The antibody Fv covers a patch on an ABM domain-containing protein from Cyanobacteriota: one face of a helix, a neighbouring strand and nearby loops. All structures and outcomes here are computed predictions, with no measurements behind them.

Target: MVLISVTRLHLRAPRYLPAFLWHNIMSVWQILNTPGFLSGKLFRDEHGAFWTLTAWKDELAMRNYRNSGSHRQAMRYLPHWCDEVAVVHWQQLDSNLPDTNKAHYCMVAEGHFTKVLHPSVAHQRREIPSPTSPKAIALHPLKKS

Starting Fv: VH: QVQLQESGPGLVKPSETLSLTCTVSGFSVSDYSLHWVRQAPGKGLEWLGVIYPSGATLYNTPFTSRLTISVDTSKNQFSLKLSSVTAADTAVYYCARFSLWEDSHWGQGTLVTVSS VL: EIVLTQSPDFQSVTPKEKVTITCRASQSVGDDLHWYQQKPDQSPKLLIKHVIVRMSGIPSRFSGSGSGTDFTLTINSLEAEDAATYYCQQIHNPLWTFGQGTKLEIK

Predicted starting complex, target first:
């Protein structure tokens, strides 16, 4: 069974974008070198939200990535920078990443809404707009798992 | 322990509104997607609709004009209302907590007869 | 709407035989296909999730296969307790649908 993780983040103001992008780059470098990472996609939807879709060998590999290095540091800042944070993960048979419709559906049906300091109305209501036709950046491991 | 229990009248007159309540325990109705399914006597399962944690609903196409699913978080209940019923709406009605990847949890079902 | 068509609608079977039930989707559902068993006067019970994943407590004689539009539930060496109605379900589209059901009876 492969673990799929989907994360959606919305910044509460444009002034946080430079810091967010810097930490995103560091987190990407970390993930490319993380044992058990299989593949990923990054995209920004038409509502300005950042989507991260990742596939992992198992849940332990994903948790080890989240709780260490640059990604751990980024997680300390997310409640300050974001007005919307939602996460969902599940297991499936193959390592294929979901398309945007499935990612949205899983998020709406079973997403976990992370506490943020300045939640938007949409976050308080657990609302996630459907992303349409975004272009994605593909991620592949630099190291053999 | 996750449990769901349907309650409501077993007999409804034609053209009136069928109203059922599902009382849940072991989880909060505000945290999960909650569903209604029915089964006419001797027939197959028919998915009616869902209410998501956001309060948004999605109804099966034949029911979009007649069906209302709602949540009462203070009572830890969710409900179904089906308006303008006919004999075709006679069925066992199930409330359920489904998951996209975990086990399903069903109520025991309640028979509602539409007498014409 | 994704329509699921099961075959056969009804089958009378001898114990210890292999039974095959098929489910065909009107469009691809990937691996988002579940199988339920329903015995008389009981709520449905999830047997197999995502085509092949047997739920806890389900006997190994039950197995699933297929992908996309064509799916099969197989019961190897049927037992009398397996007399029930079987449904496939798709969860690929948010508008969930069930197959019409396959009733198995023991000869």
């Amino acid at each position: 069974m492969v673990l799929i993780s989907v994360t959606r983040l919305h910044l509460r103001a444009p002034r946080y974008l430079p810091a967010f992008l810097w930490h995103n780059i560091m987190s990407v470098w970390q993930i490319l070198n993380t044992p058990g990472f299989l593949s990923g996609k990054l995209f920004r939807d038409e509502h300005g939200a950042f989507w991260t879709l990742t596939a992992w060998k198992d849940e332990l590999a994903m948790r080890n990535y989240r709780n260490s290095g640059s990604h751990r540091q980024a997680m300390r800042y997310l409640p300050h920078w974001c007005d919307e944070v939602a996460v969902v993960h599940w297991q499936q048979l193959d390592s294929n990443l979901p398309d945007t419709n499935k990612a949205h559906y899983c998020m709406v049906a079973e997403g976990h809404f992370t506490k943020v300091l300045h939640p938007s109305v949409a976050h308080q209501r657990r609302e996630i707009p459907s992303p349409t036709s975004p272009k994605a950046i593909a991620l592949h491991p630099l190291k053999k798992s | 322990q996750v449990q769901l229990q349907e309650s409501g009248p077993g007999l409804v007159k034609p053209s009136e509104t069928l109203s059922l309540t599902c009382t849940v325990s072991g989880f909060s109705v505000s945290d999960y997607s909650l569903h209604w399914v029915r089964q006419a006597p001797g027939k197959g399962l028919e998915w009616l609709g869902v209410i998501y944690p956001s309060g948004a609903t999605l109804y099966n196409t034949p029911f979009t004009s007649r069906l209302t699913i709602s949540v009462d978080t203070s009572k830890n209940q969710f409900s179904l209302k089906l308006s303008s019923v006919t004999a075709a709406d006679t069925a066992v009605y199930y409330c359920a907590r489904f998951s996209l990847w975990e086990d399903s949890h069903w109520g025991q079902g309640t028979l509602v007869t539409v007498s014409s | 709407e994704i329509v699921l068509t099961q075959s056969p609608d009804f089958q009378s079977v001898t114990p210890k035989e292999k039974v095959t039930i098929t489910c065909r989707a009107s469009q691809s559902v990937g691996d988002d296909l579940h199988w339920y068993q329903q015995k008389p006067d009981q709520s449905p019970k999830l047997l197999i999730k995502h085509v092949i994943v047997r739920m806890s407590g389900i006997p190994s004689r039950f197995s699933g296969s297929g992908s996309g539009t064509d799916f099969t539930l197989t019961i190897n060496s049927l037992e009398a307790e397996d007399a029930a109605t079987y449904y496939c379900q798709q969860i690929h589209n948010p508008l969930w649908t069930f197959g019409q059901g396959t009733k198995l009876e023991i000869k």

Numbering is sequential along each chain. Antibody residues are marked heavy or light, and all others belong to the target. Each design is made from and compared with the reference, the best design so far.

## Design 1

Light Ile52, which rests against Leu93, becomes Ser, and light His92, which grazes Tyr105, becomes Val. Is this variant likely to gain or lose affinity?

Prediction: Likely to lose it, so the start remains the reference. Light Ser52 hardly reaches Leu93, light Val92 makes no lasting contact, and hydrogen bonds from heavy Trp101 to Glu110 and the light Ile91 backbone to Tyr105 disappear. Lost hydrophobic packing may contribute, though neither swap is isolated.

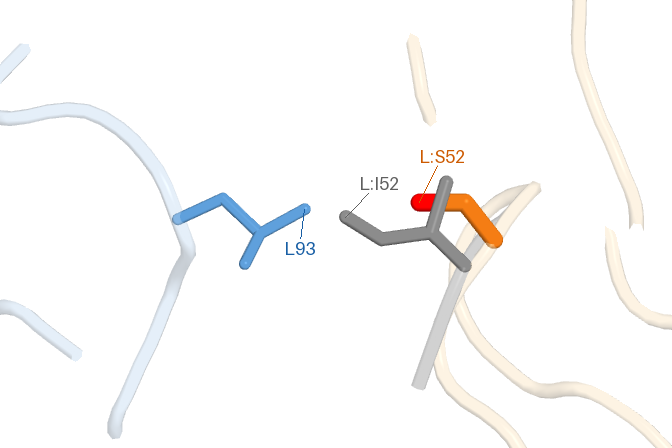
Light Ile52 to Ser beside Leu93, with the old side chain gray, the new one orange and the target blue. Here and below, any dashes link polar atoms that lie close in one sampled model; a bond that most other predictions lack is treated as absent in the text.

## Design 2

Heavy Ser33 hydrogen-bonds to the Ala109 backbone, and heavy Tyr52 lies against Val108 and Ala109. True or false: heavy Ser33 to Lys with heavy Tyr52 to Trp weakens predicted binding?

Prediction: True, greatly, and both are dropped. No reliable pose emerges, so the new contacts are unknown. The larger side chains may not fit against the helix.

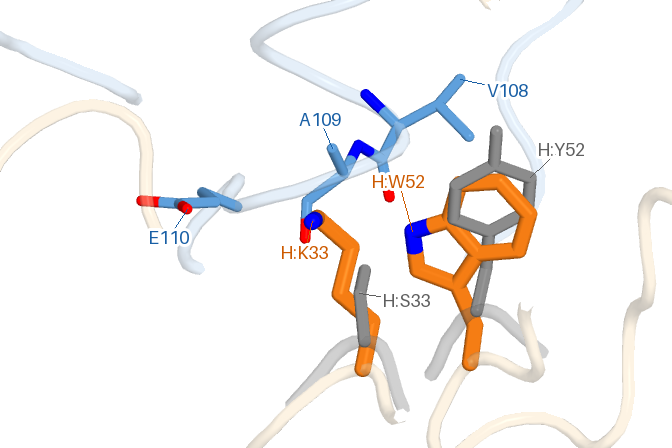
Heavy Ser33 to Lys and heavy Tyr52 to Trp, overlaid on the earlier pose near Val108, Ala109 and Glu110.

## Design 3

Heavy Phe98 brushes Glu110, and light Asp31 skims target Gln92 and Leu93. How do heavy Phe98 to Leu and light Asp31 to Tyr affect the thermodynamic favourability of binding?

Prediction: It is expected to rise, and both swaps enter the reference. Heavy Leu98 stays at the margin of Glu110, while light Tyr31 settles against Leu93. An aromatic ring plausibly suits that leucine better than a carboxylate does, although either swap could contribute.

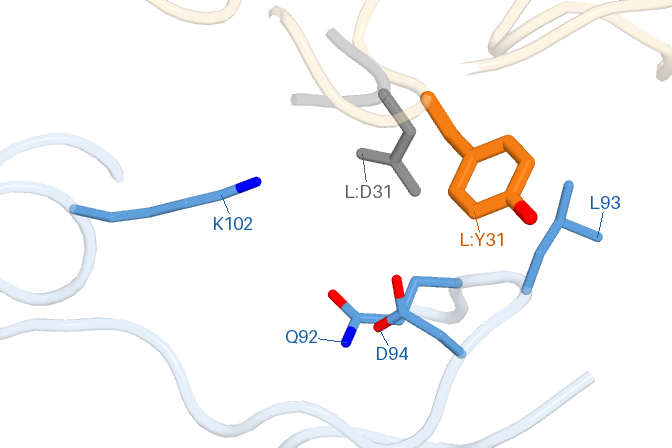
Light Asp31 to Tyr near target Gln92, Leu93, Asp94 and Lys102.

## Design 4

Heavy Ser54, skirting Arg125, Arg126 and Glu127, becomes Trp. Light His92, grazing Tyr105, also becomes Trp, and light Trp96, hydrogen-bonded to Tyr105, becomes Phe. With only these differences, would binding remain the same?

Prediction: No, modelled binding falls sharply, and the reference stands. The pose is too uncertain to assign contacts. Added bulk and the removal of a hydrogen-bond donor are both possible causes.

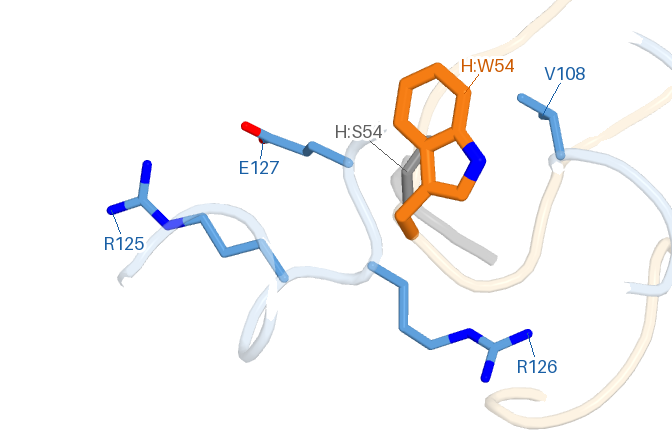
Heavy Ser54 to Trp with Val108, Arg125, Arg126 and Glu127.

## Design 5

Heavy Trp101 sits against Val88, Trp90, Cys106 and Glu110, hydrogen-bonding to the last. Is heavy Trp101 to Phe likely to gain or lose affinity?

Prediction: Likely to gain it, and the swap is carried forward. Heavy Phe101 keeps the packing with Trp90, Cys106 and Glu110 but gives up Val88 and the hydrogen bond. The light Ile91 backbone also loses its bond to Tyr105. These losses do not explain the gain; perhaps the smaller ring fits more comfortably.

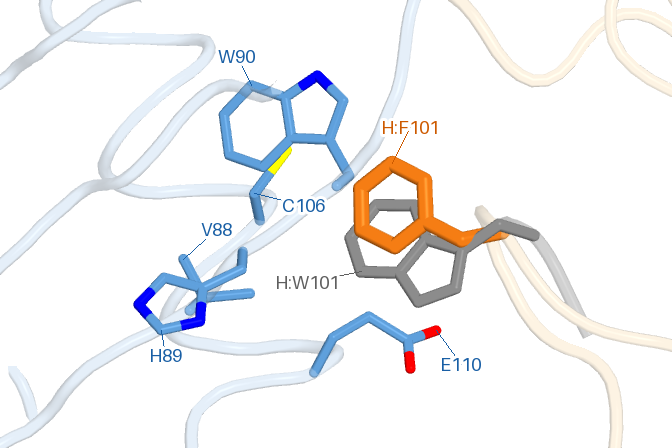
Heavy Trp101 to Phe among Val88, His89, Trp90, Cys106 and Glu110.

## Design 6

Light Asp32 forms a salt bridge with Lys102, and light Ile91 now only brushes Tyr105. True or false: light Asp32 to Tyr with light Ile91 to Phe makes a weaker predicted binder?

Prediction: False; computed binding barely shifts, and neither is kept. Light Tyr32 leans on Lys102 and hydrogen-bonds to target Gln92, light Phe91 grazes Lys102 and Tyr105, and the light His92 backbone gains a hydrogen bond to Lys102. These contacts may offset the lost salt bridge.

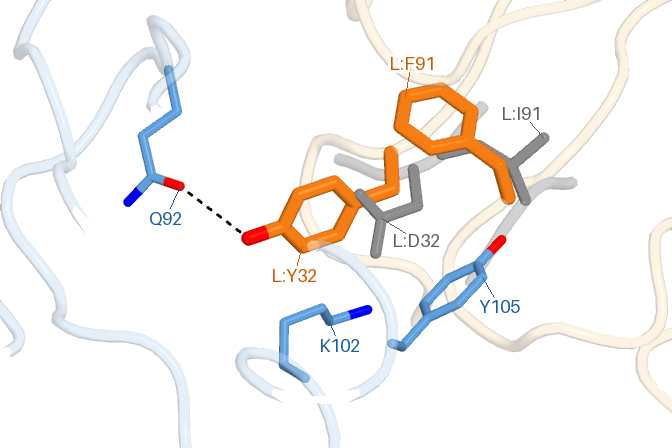
Light Asp32 to Tyr and light Ile91 to Phe near target Gln92, Lys102 and Tyr105.

## Design 7

Light His92 has only glancing contact with Tyr105. How does light His92 to Leu affect the favourability of binding?

Prediction: It is expected to stay about level, leaving the reference unchanged. Light Leu92 scarcely meets Tyr105 either, suggesting that a hydrophobic side chain finds little to cover here.

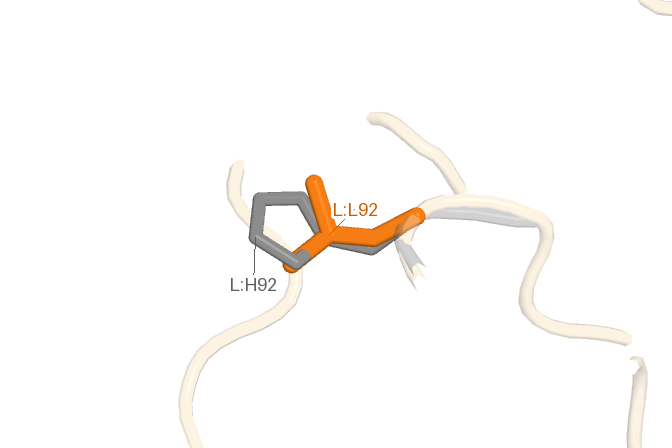
Light His92 to Leu, with no target residue close enough to draw.

## Design 8

Heavy Ser30, whose backbone hydrogen-bonds to Arg126, becomes Gln. Light Asp32, paired with Lys102, becomes Gly, and light His92, at the edge of Tyr105, becomes Glu. If nothing else changed, would binding remain the same?

Prediction: No, modelled binding increases, and all three swaps join the reference. Heavy Gln30 keeps the backbone bond, light Gly32 has no stable contact, and light Glu92 takes over the salt bridge with Lys102. The light Ile91 backbone bonds to Tyr105 again. The acid may be better placed at its new position, but the swaps cannot be credited separately.

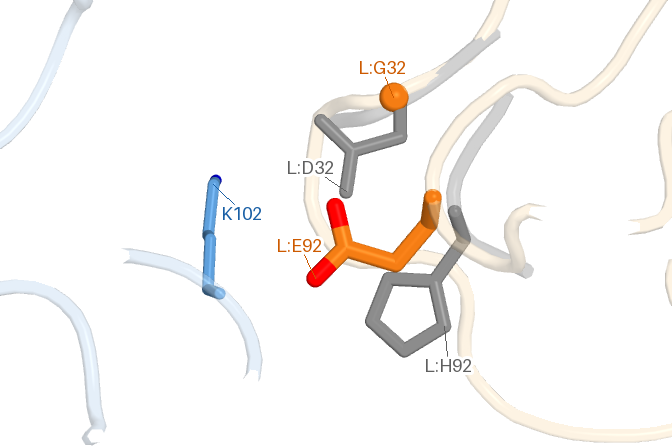
Light His92 to Glu and light Asp32 to Gly beside Lys102.

## Design 9

Heavy Leu100 nestles against Tyr105, Cys106, Ala109 and Glu110, and its backbone hydrogen-bonds to Glu110. Is heavy Leu100 to Val likely to raise or lower affinity?

Prediction: Likely to lower it, so Leu stays. Heavy Val100 retains Tyr105, Glu110 and the backbone bond but loses Cys106 and Ala109. It seems too short to span this part of the helix.

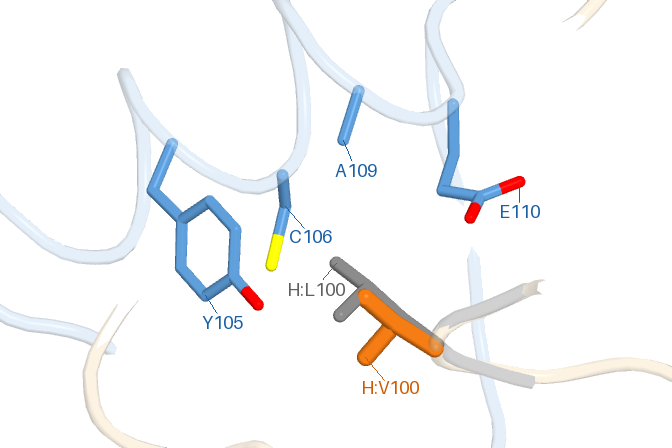
Heavy Leu100 to Val against Tyr105, Cys106, Ala109 and Glu110.

## Design 10

Heavy Asp31 forms a salt bridge with Arg126, while heavy Leu100 covers Tyr105, Cys106, Ala109 and Glu110. True or false: heavy Asp31 to Glu with heavy Leu100 to Phe weakens predicted binding?

Prediction: True, by a wide margin, and the reference stands. Heavy Phe100 keeps the same contacts, but heavy Glu31 has no steady partner and heavy Gln30 loses its backbone bond to Arg126. Either the longer acid or the bulkier ring might disturb the hold on that arginine.

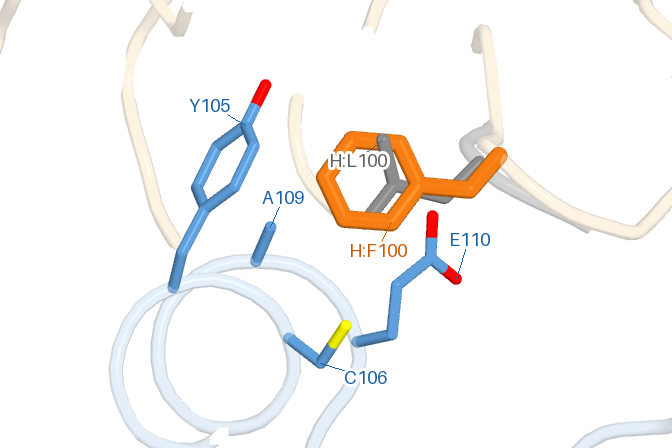
Heavy Leu100 to Phe against Tyr105, Cys106, Ala109 and Glu110.

## Design 11

Heavy Ser99 hydrogen-bonds to Glu110, and light Trp96 to Tyr105. How does the favourability of binding respond to heavy Ser99 to Arg with light Trp96 to Tyr?

Prediction: It is computed to be essentially unaffected, and neither swap is retained. Heavy Arg99 lies along Glu110 and forms a salt bridge with it, while light Tyr96 merely grazes Tyr105. A gain and a loss may cancel.

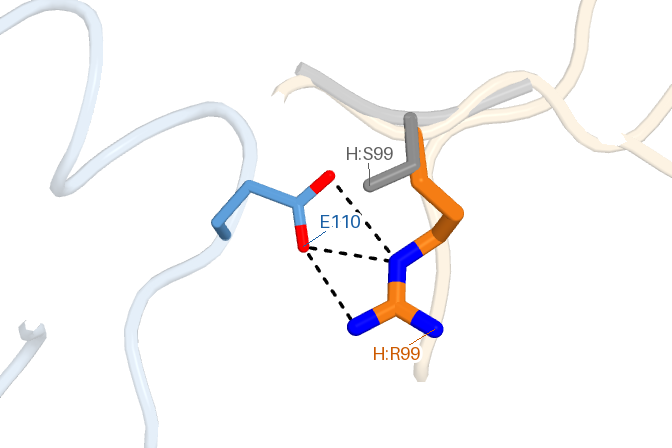
Heavy Ser99 to Arg beside Glu110.

## Design 12

Heavy Phe101 rests against Trp90, Cys106 and Glu110. If heavy Phe101 to Arg were the only difference from the reference, would binding remain the same?

Prediction: No, it is expected to drop steeply, so Phe stays. Heavy Arg101 still meets Trp90, adding a salt bridge with Glu110 and a hydrogen bond to the His89 backbone, but loses Cys106. The new bonds probably cannot repay the cost of stripping water from a charge in this partly hydrophobic site.

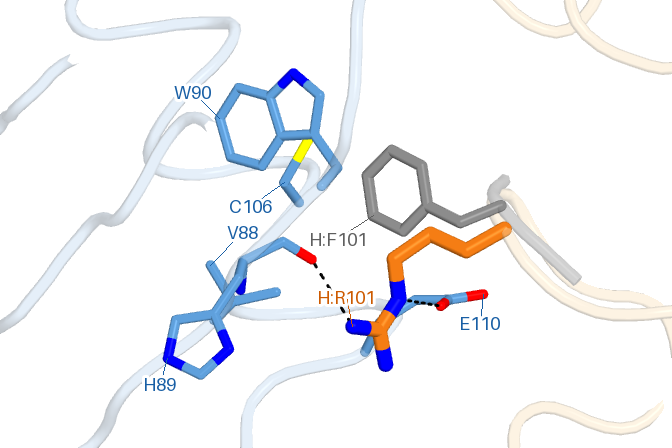
Heavy Phe101 to Arg among Val88, His89, Trp90, Cys106 and Glu110.

## Design 13

Heavy Ser33, bonded to the Ala109 backbone, becomes Tyr. Heavy Tyr52, covering Val108 and Ala109, becomes Trp, and light Tyr31, against Leu93, becomes Arg. Is affinity likely to rise or fall?

Prediction: Likely to fall a long way, and none is kept. Heavy Tyr33 presses on Ala109 and Glu110, hydrogen-bonding to the latter instead. Heavy Trp52 holds only Ala109, and light Arg31 just brushes Asp94. Light Val53 gains Leu93, but heavy Asp31 loses its Arg126 salt bridge and heavy Ser54 its packing with Glu127. Crowding at the helix may shift the antibody, and removing the ring from Leu93 may add to the cost.

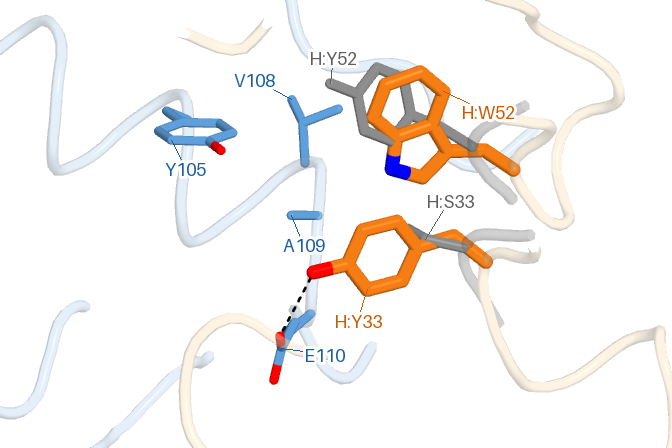
Heavy Ser33 to Tyr and heavy Tyr52 to Trp near Tyr105, Val108, Ala109 and Glu110.

## Design 14

Light Glu92 forms a salt bridge with Lys102. True or false: light Glu92 to Arg weakens predicted binding?

Prediction: True, and Glu stays. Light Arg92 only skims Tyr105, and both the salt bridge and the light Ile91 backbone bond to Tyr105 vanish. The charge reversal probably replaces attraction to Lys102 with repulsion.

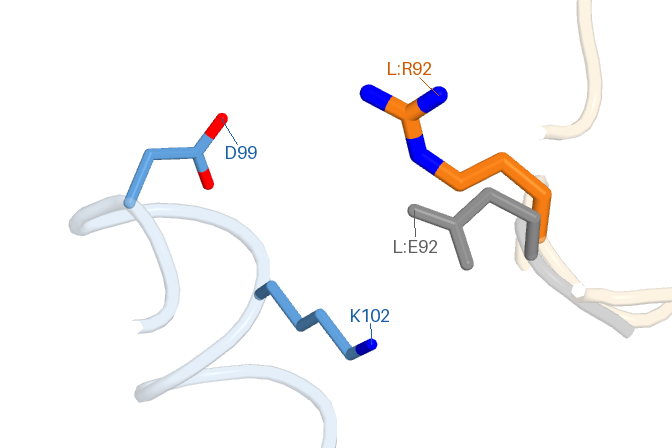
Light Glu92 to Arg near target Asp99 and Lys102.

## What does this target want from a binder?

Design 8 is the best overall, with a confidently modelled interface and far better predicted binding than the start. It carries heavy Gln30, Leu98 and Phe101, and light Tyr31, Gly32 and Glu92.

Final Fv: VH: QVQLQESGPGLVKPSETLSLTCTVSGFSVQDYSLHWVRQAPGKGLEWLGVIYPSGATLYNTPFTSRLTISVDTSKNQFSLKLSSVTAADTAVYYCARLSLFEDSHWGQGTLVTVSS VL: EIVLTQSPDFQSVTPKEKVTITCRASQSVGYGLHWYQQKPDQSPKLLIKHVIVRMSGIPSRFSGSGSGTDFTLTINSLEAEDAATYYCQQIENPLWTFGQGTKLEIK

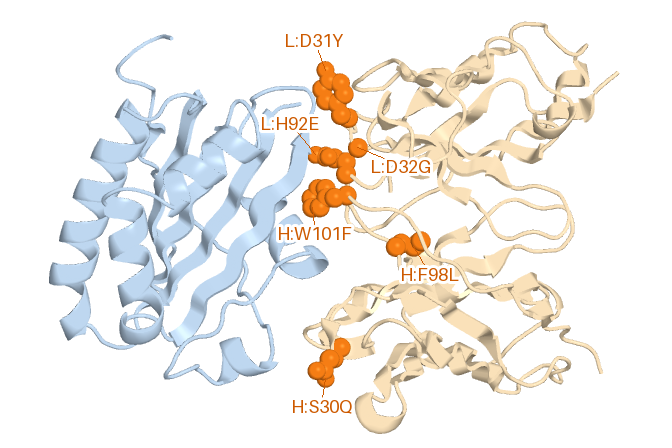
The final complex, with the target pale blue, the antibody pale orange and side chains that differ from the start as orange spheres.

The predictions favor a closely fitted hydrophobic centre: Leu over Val at heavy 100, spanning the helix, and Phe over Trp or Arg at heavy 101, against Trp90 and Cys106. They also favor an acid at light 92, facing Lys102.

Evidence from combined swaps is less direct. It supports Asp at heavy 31 for Arg126, a small Ser at heavy 33 and Tyr at heavy 52 by Ala109, and light Tyr31 and light Ile52 over Leu93. In the best model, light Trp96 and the light Ile91 backbone also hydrogen-bond to Tyr105.

The predictions disfavor enlarging heavy 33 and 52 together, losing the hold on Arg126, and placing a positive charge at light 92 or heavy 101, even when the latter adds a salt bridge.